Side-chain swaps in a minibinder against a bacterial methyltransferase

The target is a bacterial methyltransferase: MSKTHHLSDTEEKLRYDAHQNNPDDKRYQAFLSQVFNPVIDHLNKQGLDFSKVGAKGLDFGCGPGPTLSLMFEKQGHQVNLFDKFYANNPAVFEQSYDFITATEVVEHLSAPNVELHRLFGSLKKGGVLAIMTQMMDDKTDFSTWYYKNDPTHICFFSKNTMRYLAKKWRAKVSFFGNNVALYYFPK

The starting binder is: SDFDLLDEEDLEFFEELFEIFERLREFMGMSAEDFLEDIVGQVFDEEDEMYQLFVEFLEERLQ

Here is the predicted structure of the unmutated complex.
Amino acid sequence: MSKTHHLSDTEEKLRYDAHQNNPDDKRYQAFLSQVFNPVIDHLNKQGLDFSKVGAKGLDFGCGPGPTLSLMFEKQGHQVNLFDKFYANNPAVFEQSYDFITATEVVEHLSAPNVELHRLFGSLKKGGVLAIMTQMMDDKTDFSTWYYKNDPTHICFFSKNTMRYLAKKWRAKVSFFGNNVALYYFPK
Amino acid sequence: SDFDLLDEEDLEFFEELFEIFERLREFMGMSAEDFLEDIVGQVFDEEDEMYQLFVEFLEERLQ
């Protein structure tokens, strides 16, 4: 059975490129602070082990201008990059990470359960997976949601979806606003 | 019934998925088969017990 509304790789890349990814853009930095801040707060609470070396992270879906990874690097953390179009090196999944971010990317995946499972497998014990995506709720108007949120959005994530994934992965989940979920994996 | 294995959160999730299906069917004519493959399959693996339970849940609601 074919998937509805999946674009070709070329069409998907064109839509992906239409987003402005300027690492010096203060508005974009402020937007990314919604996921950056709770991850940083978590890392600082873990911080006795990271005070000298920093944490190791993966920016999954980093885009052409990897603003979020630079924000973490300014705090002394090391961040590997992965992006289907701009940094497609699968060797990054041969390593384990203290944190992984997936910002504005899960809604574009054709097989998000497979990709998120791979991200889970790349975390160290006690690591955190942070997903930033606009989540739907029972008040969502599908005519507005479907057409306004870019036709390449084929995933319908809700907080209930995110809670199911937490149970599946035996992780705790916390929500920050309507667009950030942090998964805390047990040590 | 098999639904006795579901906790309250899982049932709430199933109800949400069914409401999403009803809206997609109304808005764009999506079939239950396409919904299971294209939407629900993004979250559950097909071998997942929860996927199989949701398939049964959906079939009962459509009878």

All structures and binding effects described here are computed, not measured.

Q: Binder Glu19, in helix 1, has no steady target contact, and Gly41, in helix 2, grazes target Asn113. What do E19R and G41E do?

A: They give a predicted gain, and this design becomes the incumbent, the best so far. Arg19 forms a salt bridge with target Asp138, while Glu41 still only grazes Asn113. The new charge pair probably helps, though neither swap is isolated.

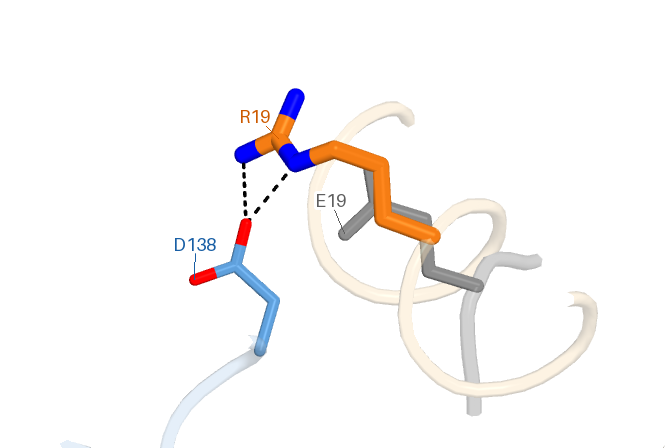
E19R beside target Asp138, with the old side chain gray, the new one orange and target residues blue. Only one of the repeated predictions is pictured each time, with dashes for its possible hydrogen bonds; a bond that most other predictions lack is treated as absent in the text.

Q: Binder Arg19 pairs with target Asp138, Phe27 in helix 1 rests on target Ser143, and loop residue Met30 has no steady partner. How do R19Q, F27V and M30Q fare?

A: The prediction is essentially unchanged, so the incumbent stays. Gln19 loses the bridge, Val27 still meets Ser143, and Gln30 gains nothing. The bridge appears dispensable, unless another swap compensates.

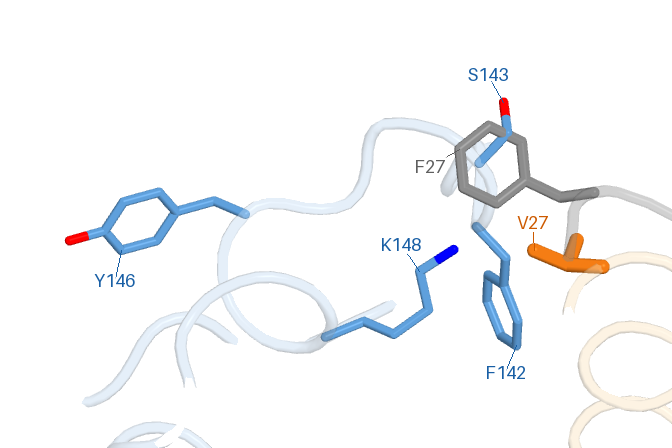
F27V with target Phe142, Ser143, Tyr146 and Lys148.

Q: Binder Glu12, in helix 1, brushes target Asn160, and Val43, in helix 2, packs against target Thr161 and Tyr164. What follows from E12V and V43Y?

A: The calculation disfavors the pair and cannot place the binder reliably. Tyrosine may be too bulky for valine's space, but E12V could also contribute.

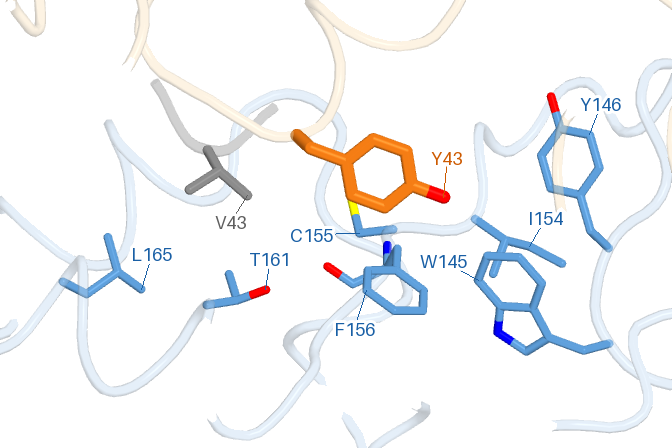
V43Y overlaid on the earlier pose, with target Trp145, Tyr146, Ile154, Phe156 and Thr161.

Q: Binder Phe13, in helix 1, lies against target Asn160, Thr161 and Tyr164, while Arg19 bridges to Asp138. What about F13Y with R19I?

A: The result is a predicted loss, in a different pose. Tyr13 now hydrogen-bonds to the backbone of target Tyr146 and packs against Tyr146, Pro151 and Ile154; Ile19 has no steady contact. Since losing the bridge was tolerated before, the added hydroxyl may be a poor fit at the original site.

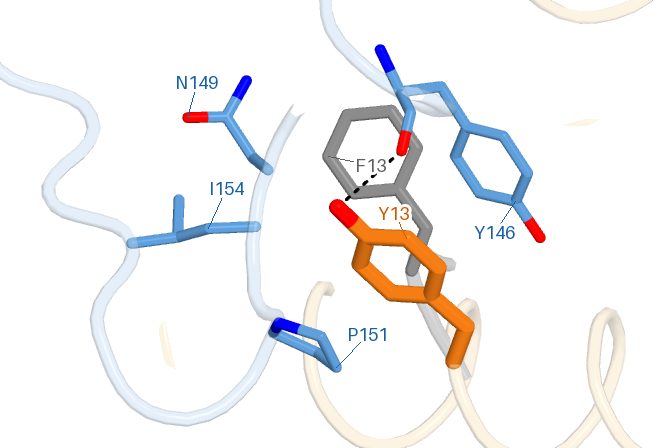
F13Y near target Tyr146, Asn149, Pro151 and Ile154, with the old binder overlaid on the new pose.

Q: Besides Phe13, two binder loop residues meet target Tyr164: Phe44 by packing and Asp48 by a hydrogen bond. How does a design with F13Y, F44M and D48E compare?

A: It shows a large predicted loss, with no dependable pose. F13Y recurs from the previous design, making it a suspect, but these swaps cannot be separated here.

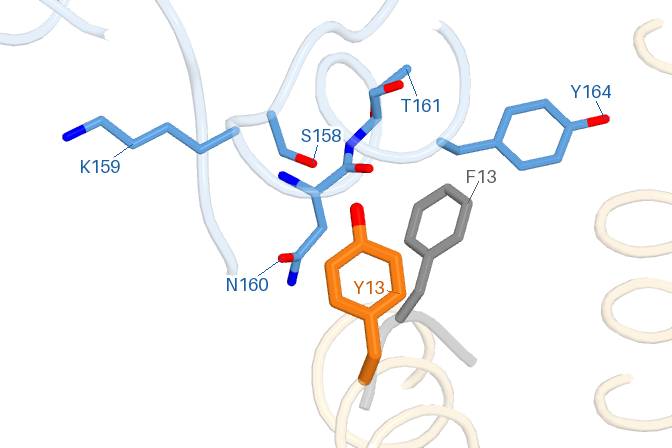
F13Y overlaid on the earlier pose, near target Asn160, Thr161 and Tyr164.

Q: Binder Phe27 rests on target Ser143. What does F27W do alone?

A: It is predicted to destabilize the complex greatly, and the binder's placement becomes uncertain. The smaller valine was tolerated alongside other swaps, so tryptophan's double ring probably exceeds the available room.

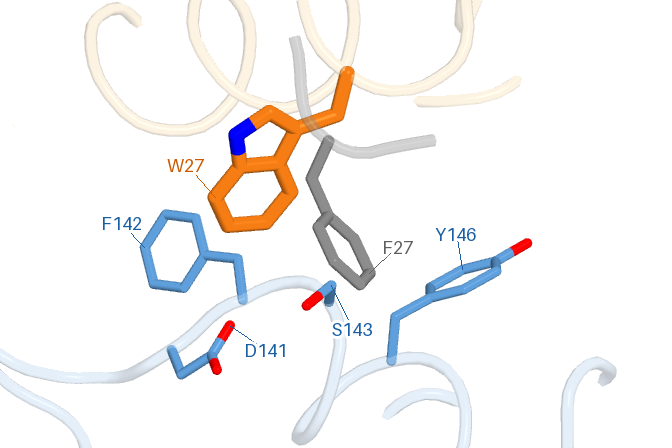
F27W with target Asp141, Phe142, Ser143 and Tyr146.

Q: Binder Glu16, in helix 1, hydrogen-bonds to target Ser158 and Asn160. What is the effect of E16Q?

A: This swap is disfavored by the calculation, and no reliable pose emerges. Glutamine keeps the length but loses the charge and trades an acceptor oxygen for a donor group, suggesting that these partners prefer a carboxylate.

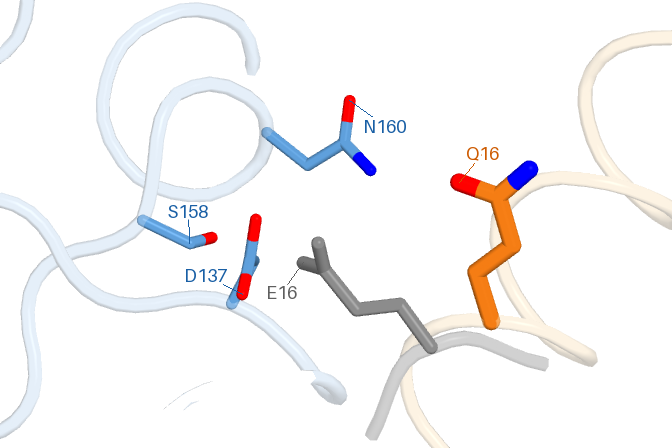
E16Q overlaid on the earlier pose, with target Asp137, Ser158 and Asn160.

Q: Binder Asp10, in helix 1, forms a salt bridge with target Lys167, and Phe44 leans on target Tyr164. How do D10E and F44Y turn out?

A: A predicted loss follows, without a trustworthy pose. The longer acid might misalign the bridge, or the hydroxyl might disturb packing against Tyr164.

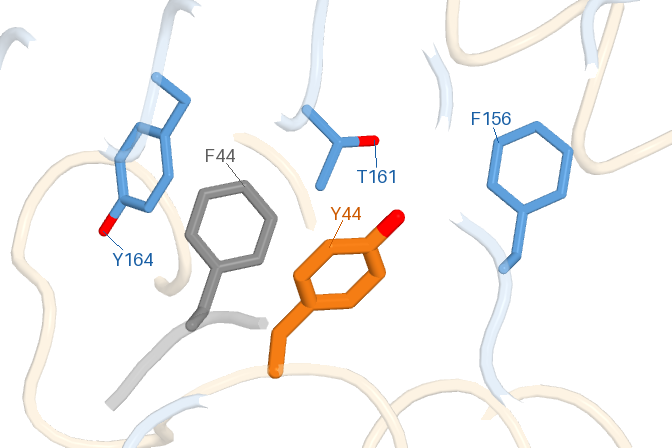
F44Y overlaid on the earlier pose, with target Phe156, Thr161 and Tyr164.

Q: Binder Glu12 barely reaches target Asn160, and Asp38, in helix 2, skims target Ile154. What happens with E12P and D38E?

A: The calculation strongly disfavors them and leaves the pose unresolved. Such light contacts explain little. Proline lacks the backbone hydrogen a helix needs, so it may distort helix 1.

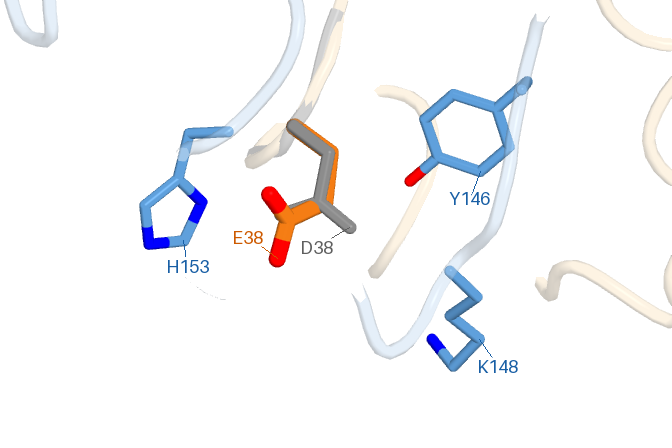
D38E overlaid on the earlier pose, with target Tyr146, Lys148 and His153.

Q: In the binder's loops, Asp7 pairs with target Lys167 and Asp48 hydrogen-bonds to target Tyr164. What do D7S and D48N bring?

A: They are predicted to destabilize the complex, whose arrangement is now uncertain. Both remove negative charge near target Lys167 and Lys168, plausibly weakening the attraction there.

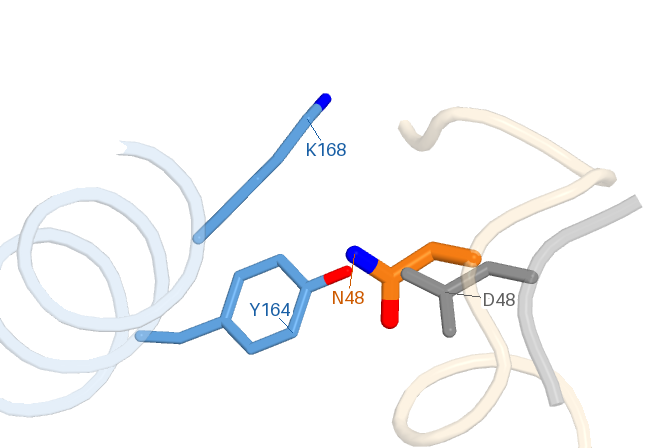
D48N overlaid on the earlier pose, with target Tyr164 and Lys168.

Q: Binder Phe44 packs against target Tyr164. What does F44M do by itself?

A: It yields a large predicted gain and becomes the incumbent. Met44 has the same partner, so the contacts alone do not explain this. A flexible, nonpolar chain may fit against Tyr164 better than a rigid ring. The earlier loss involving F44M therefore probably came from its companions.

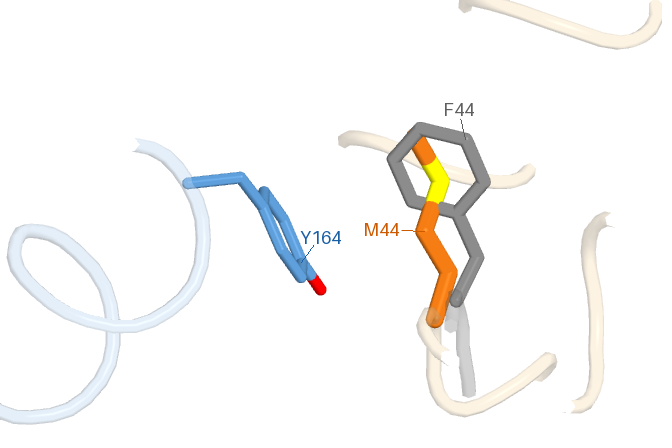
F44M against target Tyr164.

Q: Binder Phe13 contacts target Asn160, Thr161 and Tyr164; Met28, in helix 1, contacts Tyr146 and Ile154; and Asp48 now engages both Tyr164 and Lys168. How do F13L, M28K and D48E fare?

A: The calculation favors this design, making it the incumbent. Leu13 keeps its partners, Lys28 has no steady contact, and Glu48 retains its hydrogen bond and salt bridge while also packing against Lys168. Binder Gln42 gains a hydrogen bond to the target's Phe156 backbone. Binder Val43 bonds through its backbone to Lys168 but leaves Tyr164 and Leu165. A smaller residue at 13 and a longer acid at 48 may let the binder settle better.

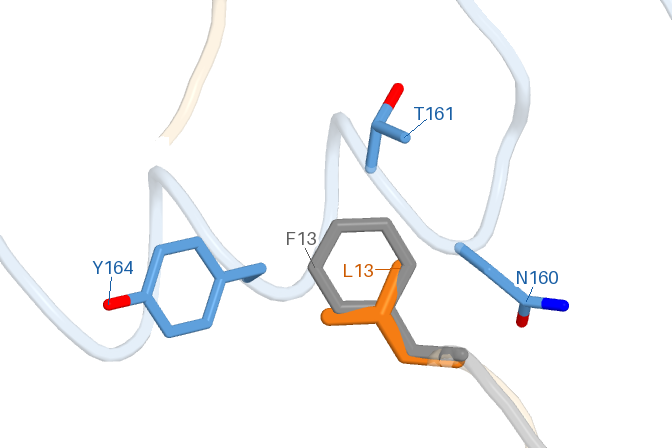
F13L with target Asn160, Thr161 and Tyr164.

Q: Binder Leu13 sits against target Asn160, Thr161 and Tyr164, while Asp34, in helix 2, has no steady contact. What comes of L13F and D34E?

A: The incumbent survives, as these give a predicted loss. Phe13 meets the same residues and Glu34 remains unengaged. This supports a preference for leucine's shape at 13, although D34E could matter too.

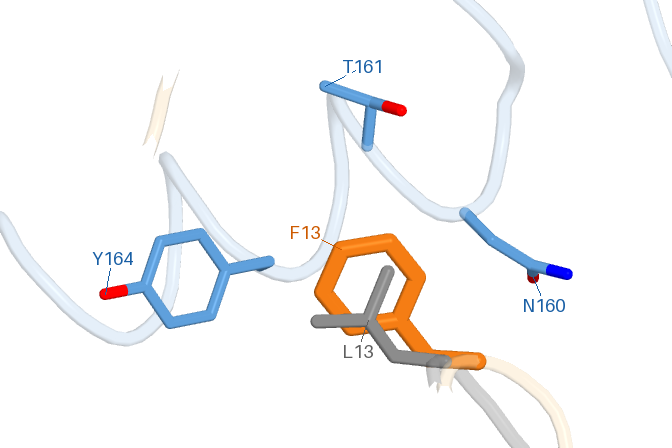
L13F with target Asn160, Thr161 and Tyr164.

Q: Binder Phe27 touches target Ser143, and Ile39, in helix 2, touches target Ile154. What about F27L and I39V?

A: They are predicted to destabilize the complex severely, leaving no credible pose. Both shrink nonpolar side chains. Valine at 27 was tolerated earlier, so size there is an incomplete explanation; shortening Ile39 may matter.

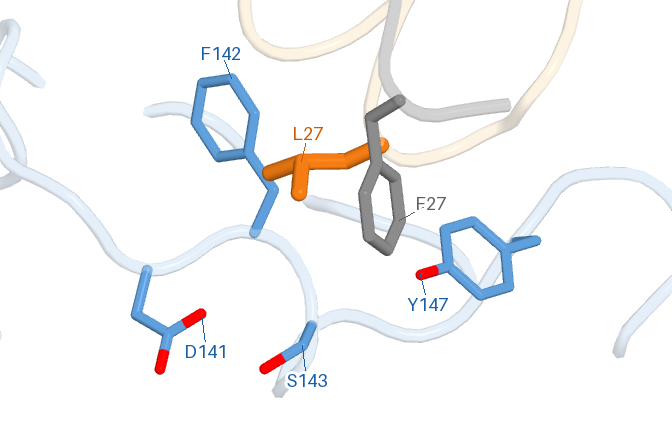
F27L overlaid on the earlier pose, with target Asp141, Phe142, Ser143 and Tyr147.

Q: In binder helix 2, Glu41 grazes target Asn113. Gln42 packs against Pro112 and Cys155 and hydrogen-bonds to the backbones of Asn113, Ile154 and Phe156. How do E41S and Q42W compare?

A: The pair is disfavored by the calculation. Ser41 has no steady contact, and Trp42 packs against target Pro112, Asn113 and Phe157 without those hydrogen bonds. Binder Val43 regains Tyr164, while Glu48 stops packing against Lys168. The ring probably cannot replace glutamine's polar links.

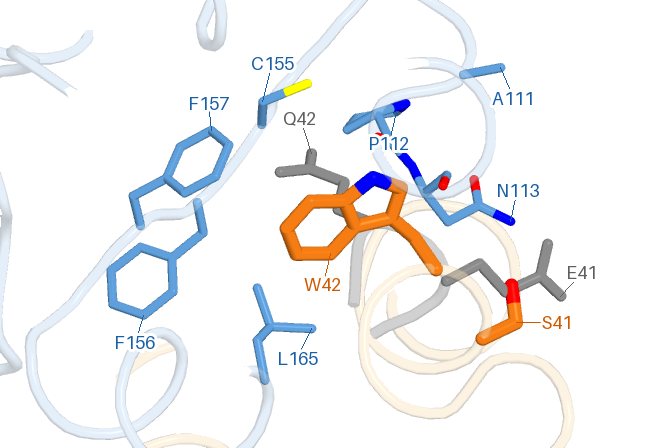
Q42W and E41S near target Pro112, Asn113, Cys155, Phe156 and Phe157.

Q: In binder helix 1, Glu12 brushes target Asn160 and Phe21 has no steady target contact. What do E12Q and F21Y do?

A: They are predicted to stabilize the complex, and the design replaces the incumbent. Neither residue gains a partner, but binder Leu17 now packs against target Phe156, Leu24 meets Tyr146, and Lys28 hydrogen-bonds to the Pro151 backbone. The benefit may be indirect, through a repositioning of helix 1.

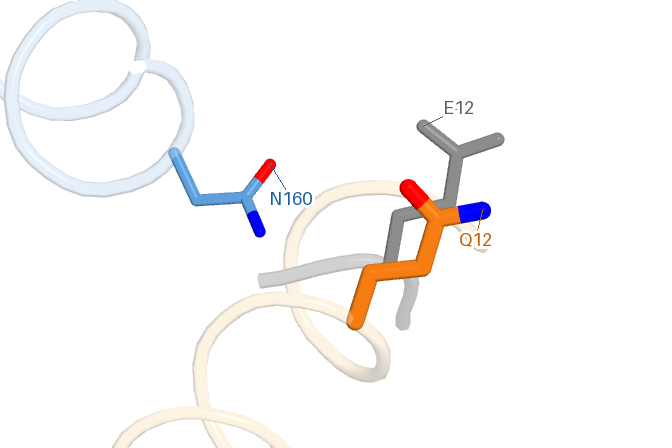
E12Q beside target Asn160.

The best design overall carries E12Q, F13L, E19R, F21Y, M28K, G41E, F44M and D48E, a large predicted gain over the start, with a confidently modelled interface: SDFDLLDEEDLQLFEELFRIYERLREFKGMSAEDFLEDIVEQVMDEEEEMYQLFVEFLEERLQ

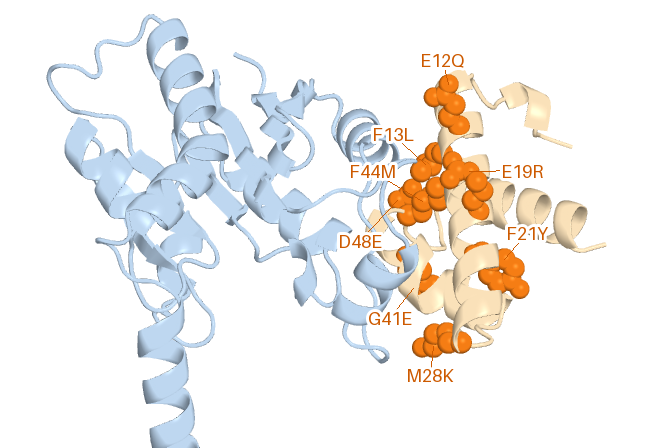
The final complex, with the target pale blue, the binder pale orange and changed side chains as orange spheres.

The predictions favor nonpolar packing bordered by polar contacts. Binder Leu17, Ile20, Leu24 and Phe27 cover the patch formed by target Met136, Phe142, Tyr146 and Phe156, and Ile39 meets Ile154. Around target Thr161 and Tyr164, the favored designs use nonaromatic side chains: Leu13, Val43 and, most clearly, Met44.

The calculation also favors a carboxylate at binder position 16 for target Ser158 and Asn160, glutamine at 42 for the target's backbone, and acids at 7, 10 and 48 facing Lys167 and Lys168. Arg19 complements target Asp138 but seems optional.

The clearest swaps to avoid, by prediction, are F27W and E16Q. Tyrosine at 13, 43 or 44, proline at 12, tryptophan at 42, and F27L with I39V also appear in disfavored designs, though none of these swaps was tried alone.